# A helical minibinder against a cold shock domain

The target is a cold shock domain-containing protein from the Terrabacteria group, and the sequence here may be just one domain of it.

Target sequence: MKGTVKFFDGTKGWGFITDESGNDVFVHYSSIQMEGSKSLNQNDVVEFEIGEDKDGRTQAVNVKVVSESSNQ

Starting binder, 82 residues: SREGQIENIKIMIRKVIRAIPKQKKDIIFRSRRSKFNPIPGSEEEDREQIKQNIRDIPQDLDVLEYLLEYAKEYGIKPEEIQ

Predicted structure:
């Protein structure tokens, strides 16, 4: 599914993605599929899946950046 | 929608609040298991999983603080959550 990064705090290593339905989904940096630094920028367009952590909480997994907000 | 996001915020807050006691109980369980029934080679695994829970609790408290402020922006009152 696709969504837009609401925010991501690189110091804390987590943030939220807004899905196409307008619902926010938690994302941890370890779920970002990216070469180099694992970070997201506000308003990046991402593709992701809904998963659960070890406590059964919903979070974004397999997160891939499709379109960067600052493109180029 | 605004109504959909309000319900989502409430659900996220409830889940975080419920997760923290589970993380604490797991720390206690692994600490007691290691003490009462030590298995050679298992101490490092239990220690690592305890470290993960100890790391996760402060992160979850930070997430909860964000979600509570976010709920306030949507006009969600504390009694609507618990």
């Amino acid at each position: 599914m696709k969504g837009t990064v609401k925010f991501f705090d690189g110091t804390k290593g987590w943030g939220f993605i807004t899905d196409e339905s307008g619902n926010d989904v938690f994302v941890h940096y370890s779920s970002i599929q990216m070469e180099g630094s694992k970070s997201l920028n506000q308003n990046d367009v991402v593709e992701f899946e809904i998963g659960e952590d070890k406590d059964g909480r919903t979070q974004a997994v397999n997160v891939k950046v499709v379109s960067e907000s600052s493109n180029q | 929608s605004r109504e959909g996001q309000i319900e989502n915020i409430k659900i996220m807050i409830r889940k975080v609040i419920r997760a923290i006691p589970k993380q604490k109980k797991d720390i206690i369980f692994r600490s007691r298991r290691s003490k009462f029934n030590p298995i050679p080679g298992s101490e490092e695994e239990d220690r690592e999983q305890i470290k993960q829970n100890i790391r996760d609790i402060p992160q979850d408290l930070d997430v909860l603080e964000y979600l509570l402020e976010y709920a306030k922006e949507y006009g969600i009152k504390p009694e609507e959550i618990q």

The site spans the target's aromatic strand residues F7, W14, F16 and F26, a polar patch at N23 and D24, and a charged stretch from K54 to R57. The binder approaches it with two helices. All structures and binding effects here are computed, not measured. Each round mutates the current lead, initially the starting binder.

## The polar rim

In round 1, D62->N is predicted to diminish affinity sharply. Binder D62, on helix 2, only grazes target K12 and W14. Its charge may complement the lysine, but the variant cannot be placed reliably, so the cause is uncertain.

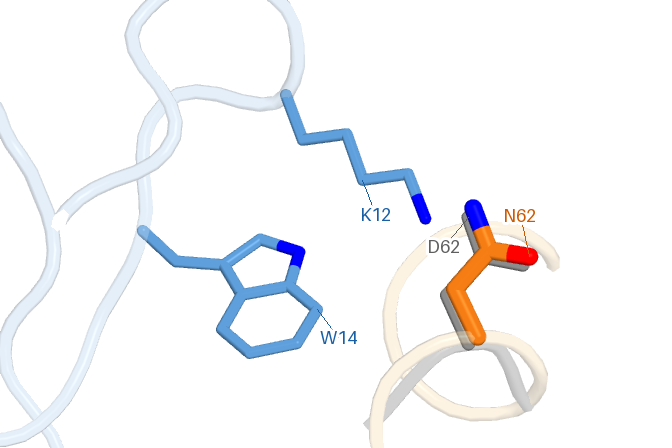
D62->N overlaid on the earlier pose, with the old side chain gray, the new one orange, and target K12 and W14 blue. Only one of the repeated predictions is pictured each time, with dashes for its possible hydrogen bonds; the text counts only contacts that most of the models share.

Round 2 tries N8->E/K22->S on helix 1, and the computed consequence is a large loss. Binder N8 hydrogen-bonds to the backbone of target D24 and rests against target N23, while binder K22 brushes target D55. The variant's pose is unresolved, but a more negative helix may suit these aspartates poorly.

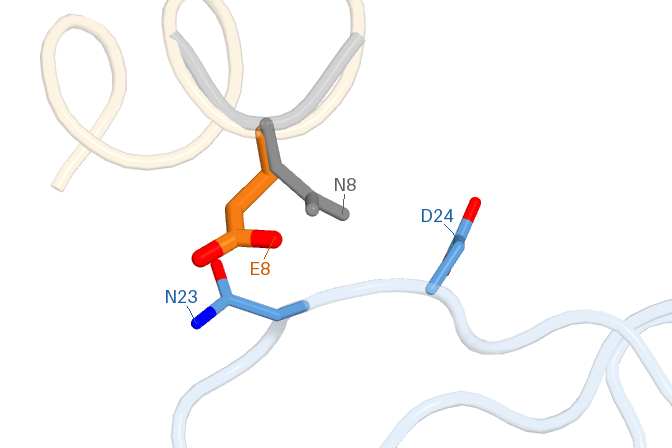
N8->E overlaid on the earlier pose, beside target N23 and D24.

Modeling suggests that with Q5->R/A19->S, in round 3, the binder loses affinity. Binder Q5 hydrogen-bonds to target D24, and binder A19 lies against target D55 and R57. No dependable pose emerges to show which mutation matters.

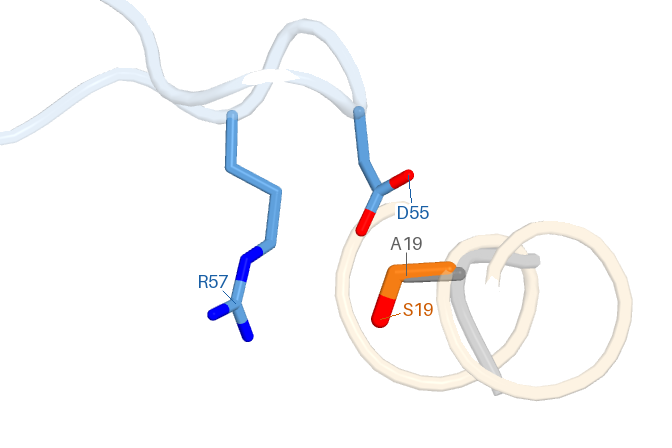
A19->S beside target D55 and R57.

In round 4, V16->I seems to enhance modeled affinity, giving a new lead. Both side chains only skim target R57, so direct contact does not explain the gain. The extra methyl may reseat helix 1: binder S1 gains a backbone hydrogen bond with target S21 and binder Q5 engages target N23, while binder N8, M12 and A19 shed some packing.

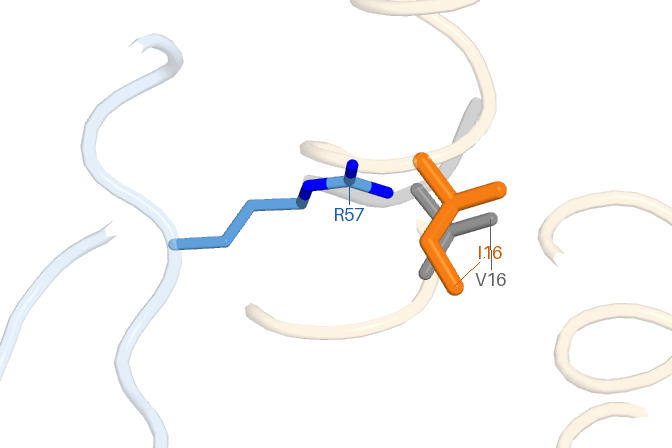
V16->I beside target R57.

Round 5 brings K24->I/K25->R, with little predicted difference, and the lead stays. Neither helix 1 position holds a target contact before or after, though binder Q5 loses its backbone hydrogen bond to target N23.

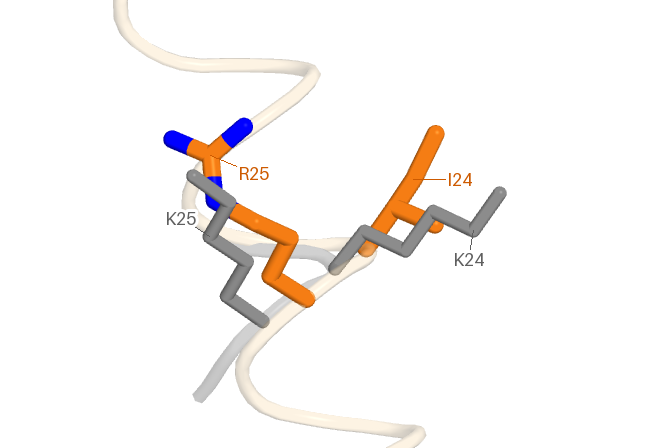
K24->I/K25->R, with no target residue close enough to draw.

## The aromatic face and its flanks

Modeling suggests that V63->D, in round 6, costs much of the affinity. Binder V63, on helix 2, sits against target W14, F16 and F26. The variant has no reliable pose, plausibly because burying a carboxylate among these rings strips its water without supplying a countercharge.

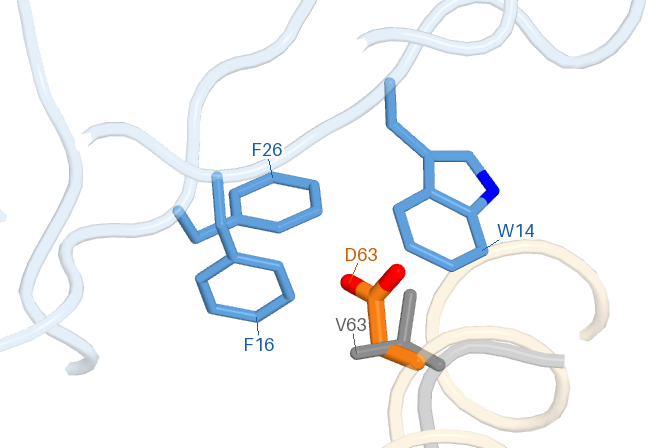
V63->D overlaid on the earlier pose, against target W14, F16 and F26.

In round 7, Q5->E/Q23->K seems to leave predicted affinity intact and is not kept. Binder E5 still hydrogen-bonds to the backbone of target D24 but brings like charges together. Binder K23 turns a glancing contact into a salt bridge with target D55, yet approaches the positive target R57. Attraction and repulsion may cancel.

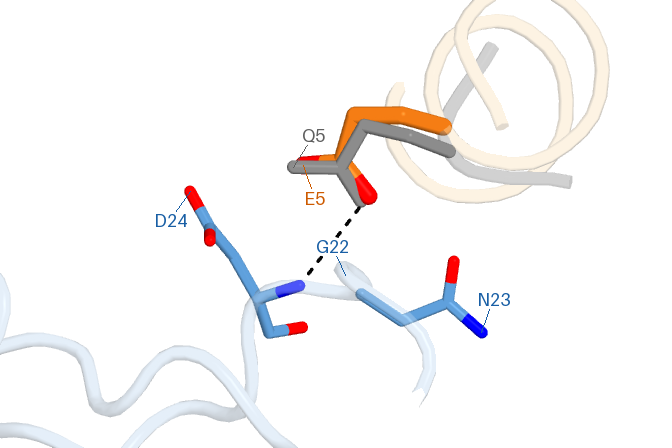
Q5->E beside target G22, N23 and D24.

Round 8 tests K22->R/V63->I, and the computed result is a gain, so both join the lead. Binder R22 keeps the salt bridge that its lysine predecessor by now makes with target D55. Binder I63 lies against target W14 and F26, no longer F16. A slightly larger aliphatic group may fit the rings better, but neither mutation is tested alone.

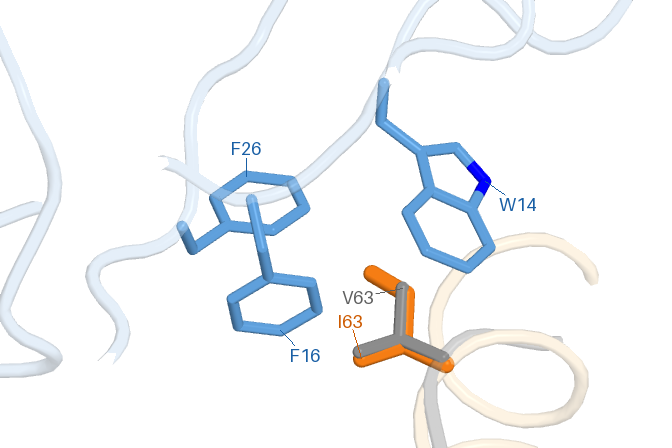
V63->I with target W14, F16 and F26.

With I28->N/P58->G, in round 9, the modeled binder loses affinity. Neither position keeps a target contact before or after, so the interface offers no explanation. Asparagine and glycine are poor helix formers, and the cost may lie within the binder.

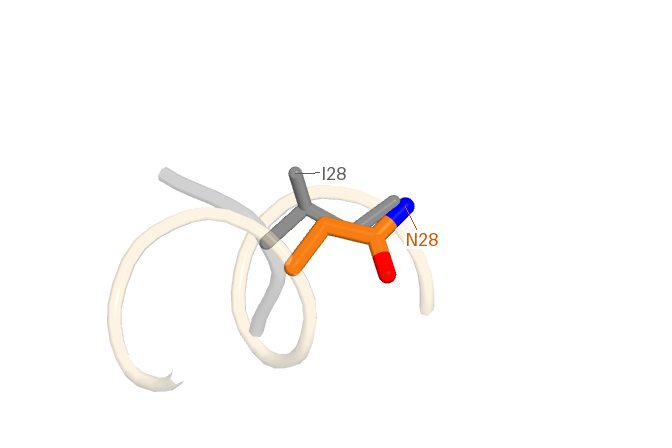
I28->N, with no target residue within drawing range.

In round 10, A19->V/D60->I is predicted to diminish affinity greatly. Binder V19 adds contact with target R57 to that with D55, but binder I60, on helix 2, gives up the salt bridge to that arginine. The lost charge pair is a plausible cause, though binder Q5 and K15 also lose contacts.

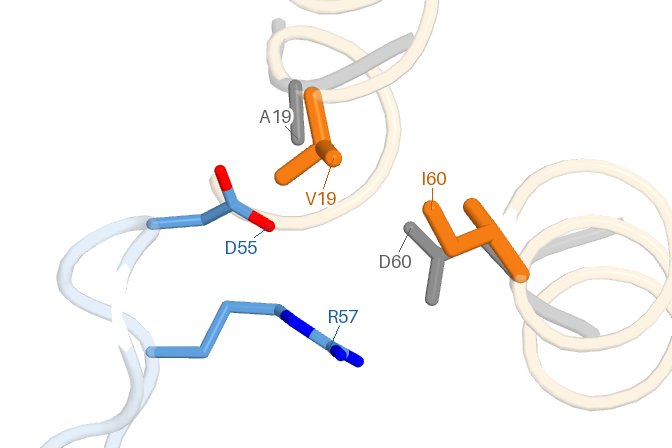
A19->V/D60->I beside target D55 and R57.

Round 11 makes I63->W, and the predicted effect is a large loss. Isoleucine fits against target W14 and F26, whereas the variant finds no convincing placement. An indole is probably too bulky here.

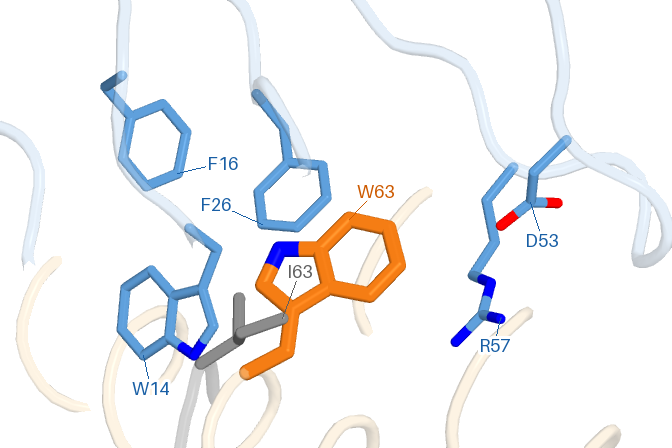
I63->W among target W14, F16, F26, D53 and R57.

Modeling suggests that upon R22->M/I63->T, in round 12, affinity falls steeply. Methionine cannot keep the salt bridge to target D55, and threonine brings a hydroxyl to where isoleucine meets target W14 and F26. Either could be responsible, and the new pose is uncertain.

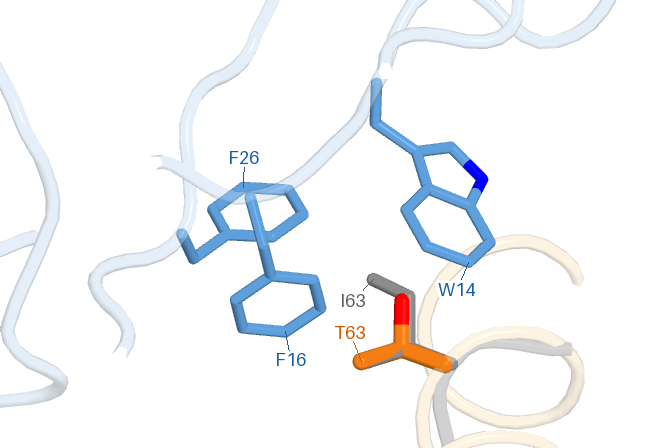
I63->T overlaid on the earlier pose, against target W14, F16 and F26.

## The charged stretch and neighboring contacts

In round 13, Q5->E/K15->Q seems to diminish computed affinity. Binder E5 loses the hydrogen bonds to target N23 and D24. Position 15, on helix 1, stays against target R57 but shifts its hydrogen bonding from target G56 to T58. The bonds from binder S1 and R22 also disappear, despite new contacts elsewhere. Q5->E is tolerated in round 7, but in different company, so K15->Q cannot take sole blame.

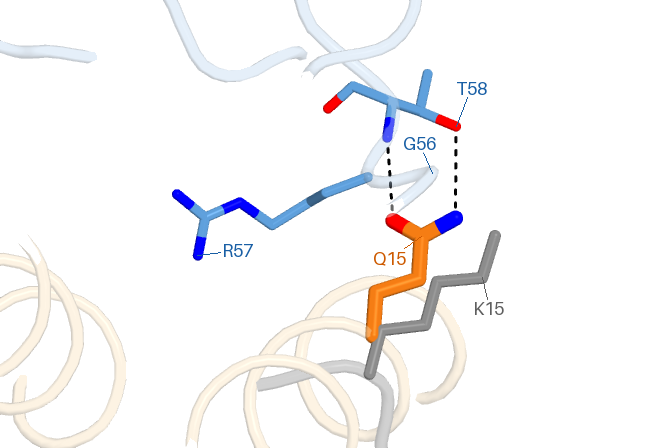
K15->Q beside target G56, R57 and T58.

Round 14 introduces N8->W/Y66->W, with a large predicted loss. Binder N8 bonds to the backbone of target D24, and binder Y66, on helix 2, covers target F7, W14 and F16. Tryptophan may crowd either spot, though no trustworthy pose confirms this.

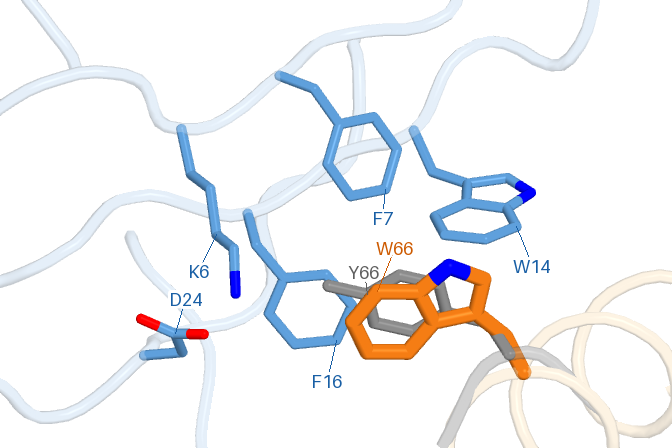
Y66->W overlaid on the earlier pose, near target K6, F7, W14, F16 and D24.

With R22->G/Q49->A, in round 15, modeling suggests much weaker binding. Binder position 22 loses its salt bridge to target D55, and position 49, on helix 2, its hydrogen bond to target K54. Both changes release the same target loop, and glycine may also loosen helix 1.

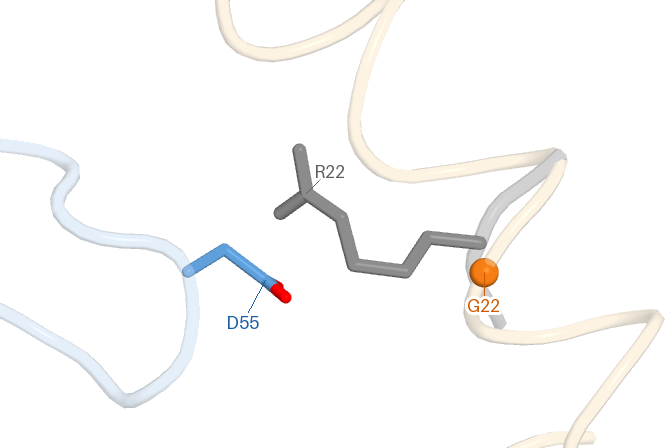
R22->G beside target D55.

In round 16, A19->L/R22->A is expected to cut affinity heavily. Binder L19 still meets target D55, but the salt bridge from position 22 is gone, and binder K15 loses its packing against target G56 and R57. Lost charge, added bulk or both may be responsible.

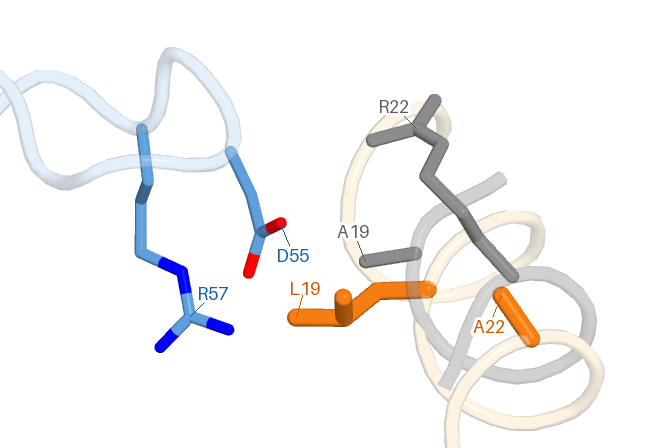
A19->L/R22->A beside target D55 and R57.

## Outlying positions and the aromatic edge

Round 17 tests K24->I alone, with no clear computed difference, and the lead stands. The position remains without a lasting target contact. Elsewhere, binder R22 settles against target D55 and binder D62 forms a salt bridge with target K12, without evident benefit.

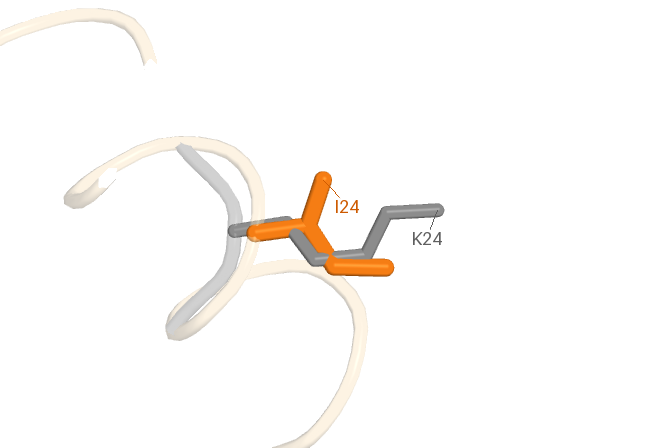
K24->I, with no target residue near enough to show.

Modeling suggests that I16->E/Q59->N, in round 18, weakens binding severely. Binder I16 now leans on target R57, and binder Q59, on helix 2, on target W14. The variant cannot be placed with confidence. Glutamate may replace nonpolar packing poorly even beside an arginine, and asparagine may be too short to reach the ring.

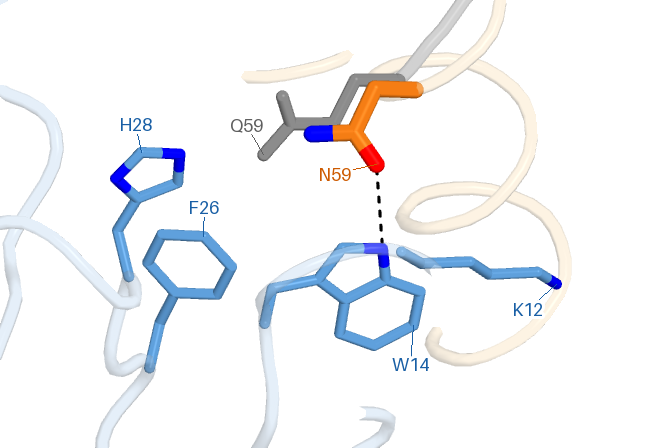
Q59->N near target K12, W14, F26 and H28.

In round 19, K25->R/Y70->L seems to enhance predicted affinity, and both are kept. Binder position 25 stays clear of the target. On helix 2, Y70 hydrogen-bonds to target K6 and D24, which L70 only brushes, so those bonds appear dispensable. Rounds 5 and 17 hint that K25->R does little, but Y70->L is not isolated, and its contacts do not explain the gain.

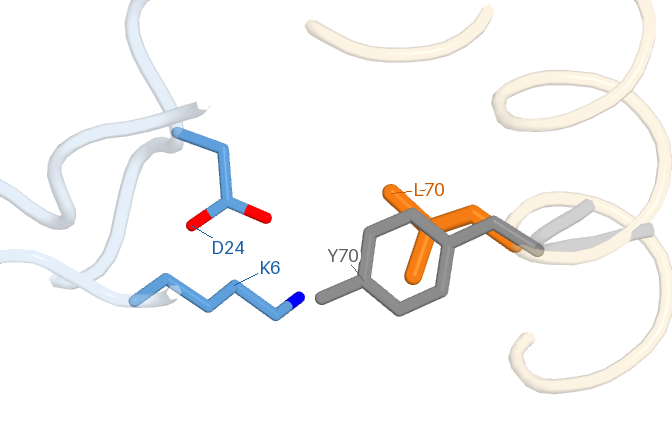
Y70->L beside target K6 and D24.

## The whole interface

The best design carries V16->I/K22->R/K25->R/V63->I/Y70->L. It is predicted to bind far better than the starting binder, with a confidently modeled interface.

Final sequence: SREGQIENIKIMIRKIIRAIPRQKRDIIFRSRRSKFNPIPGSEEEDREQIKQNIRDIPQDLDILEYLLELAKEYGIKPEEIQ

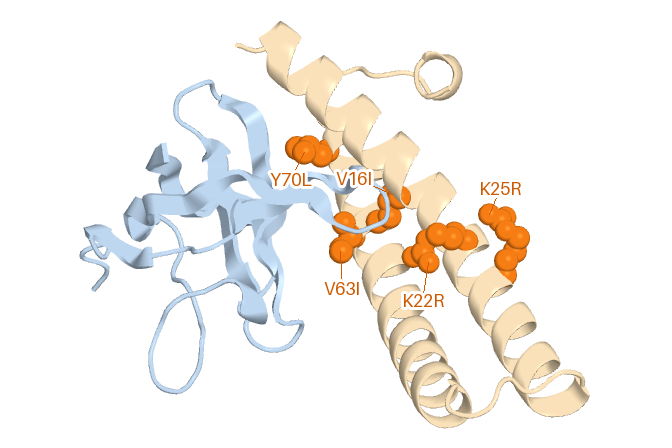
The final complex, with the target pale blue, the binder pale orange, and side chains that differ from the start as orange spheres.

The predictions favor a binder that covers the target's aromatic face with M12, Q59, I63, Y66 and L67. Binder position 63 suits a branched aliphatic side chain, with isoleucine in the best design. Aspartate and tryptophan each fare badly there, as does threonine in a paired mutation. At the edge, position 70 can be leucine.

Around that core, the models favor binder S1, Q5 and N8 hydrogen-bonding along target S21 to D24. On the charged stretch, they favor binder K15, I16 and an acidic D60 against target R57, and a small A19 and a positive residue at binder position 22 against target D55. They argue against neutralizing binder D62 and, on the evidence of paired mutations only, against removing the charge at 22 or 60, enlarging 8, 19 or 66, or putting an acid at 8 or 16.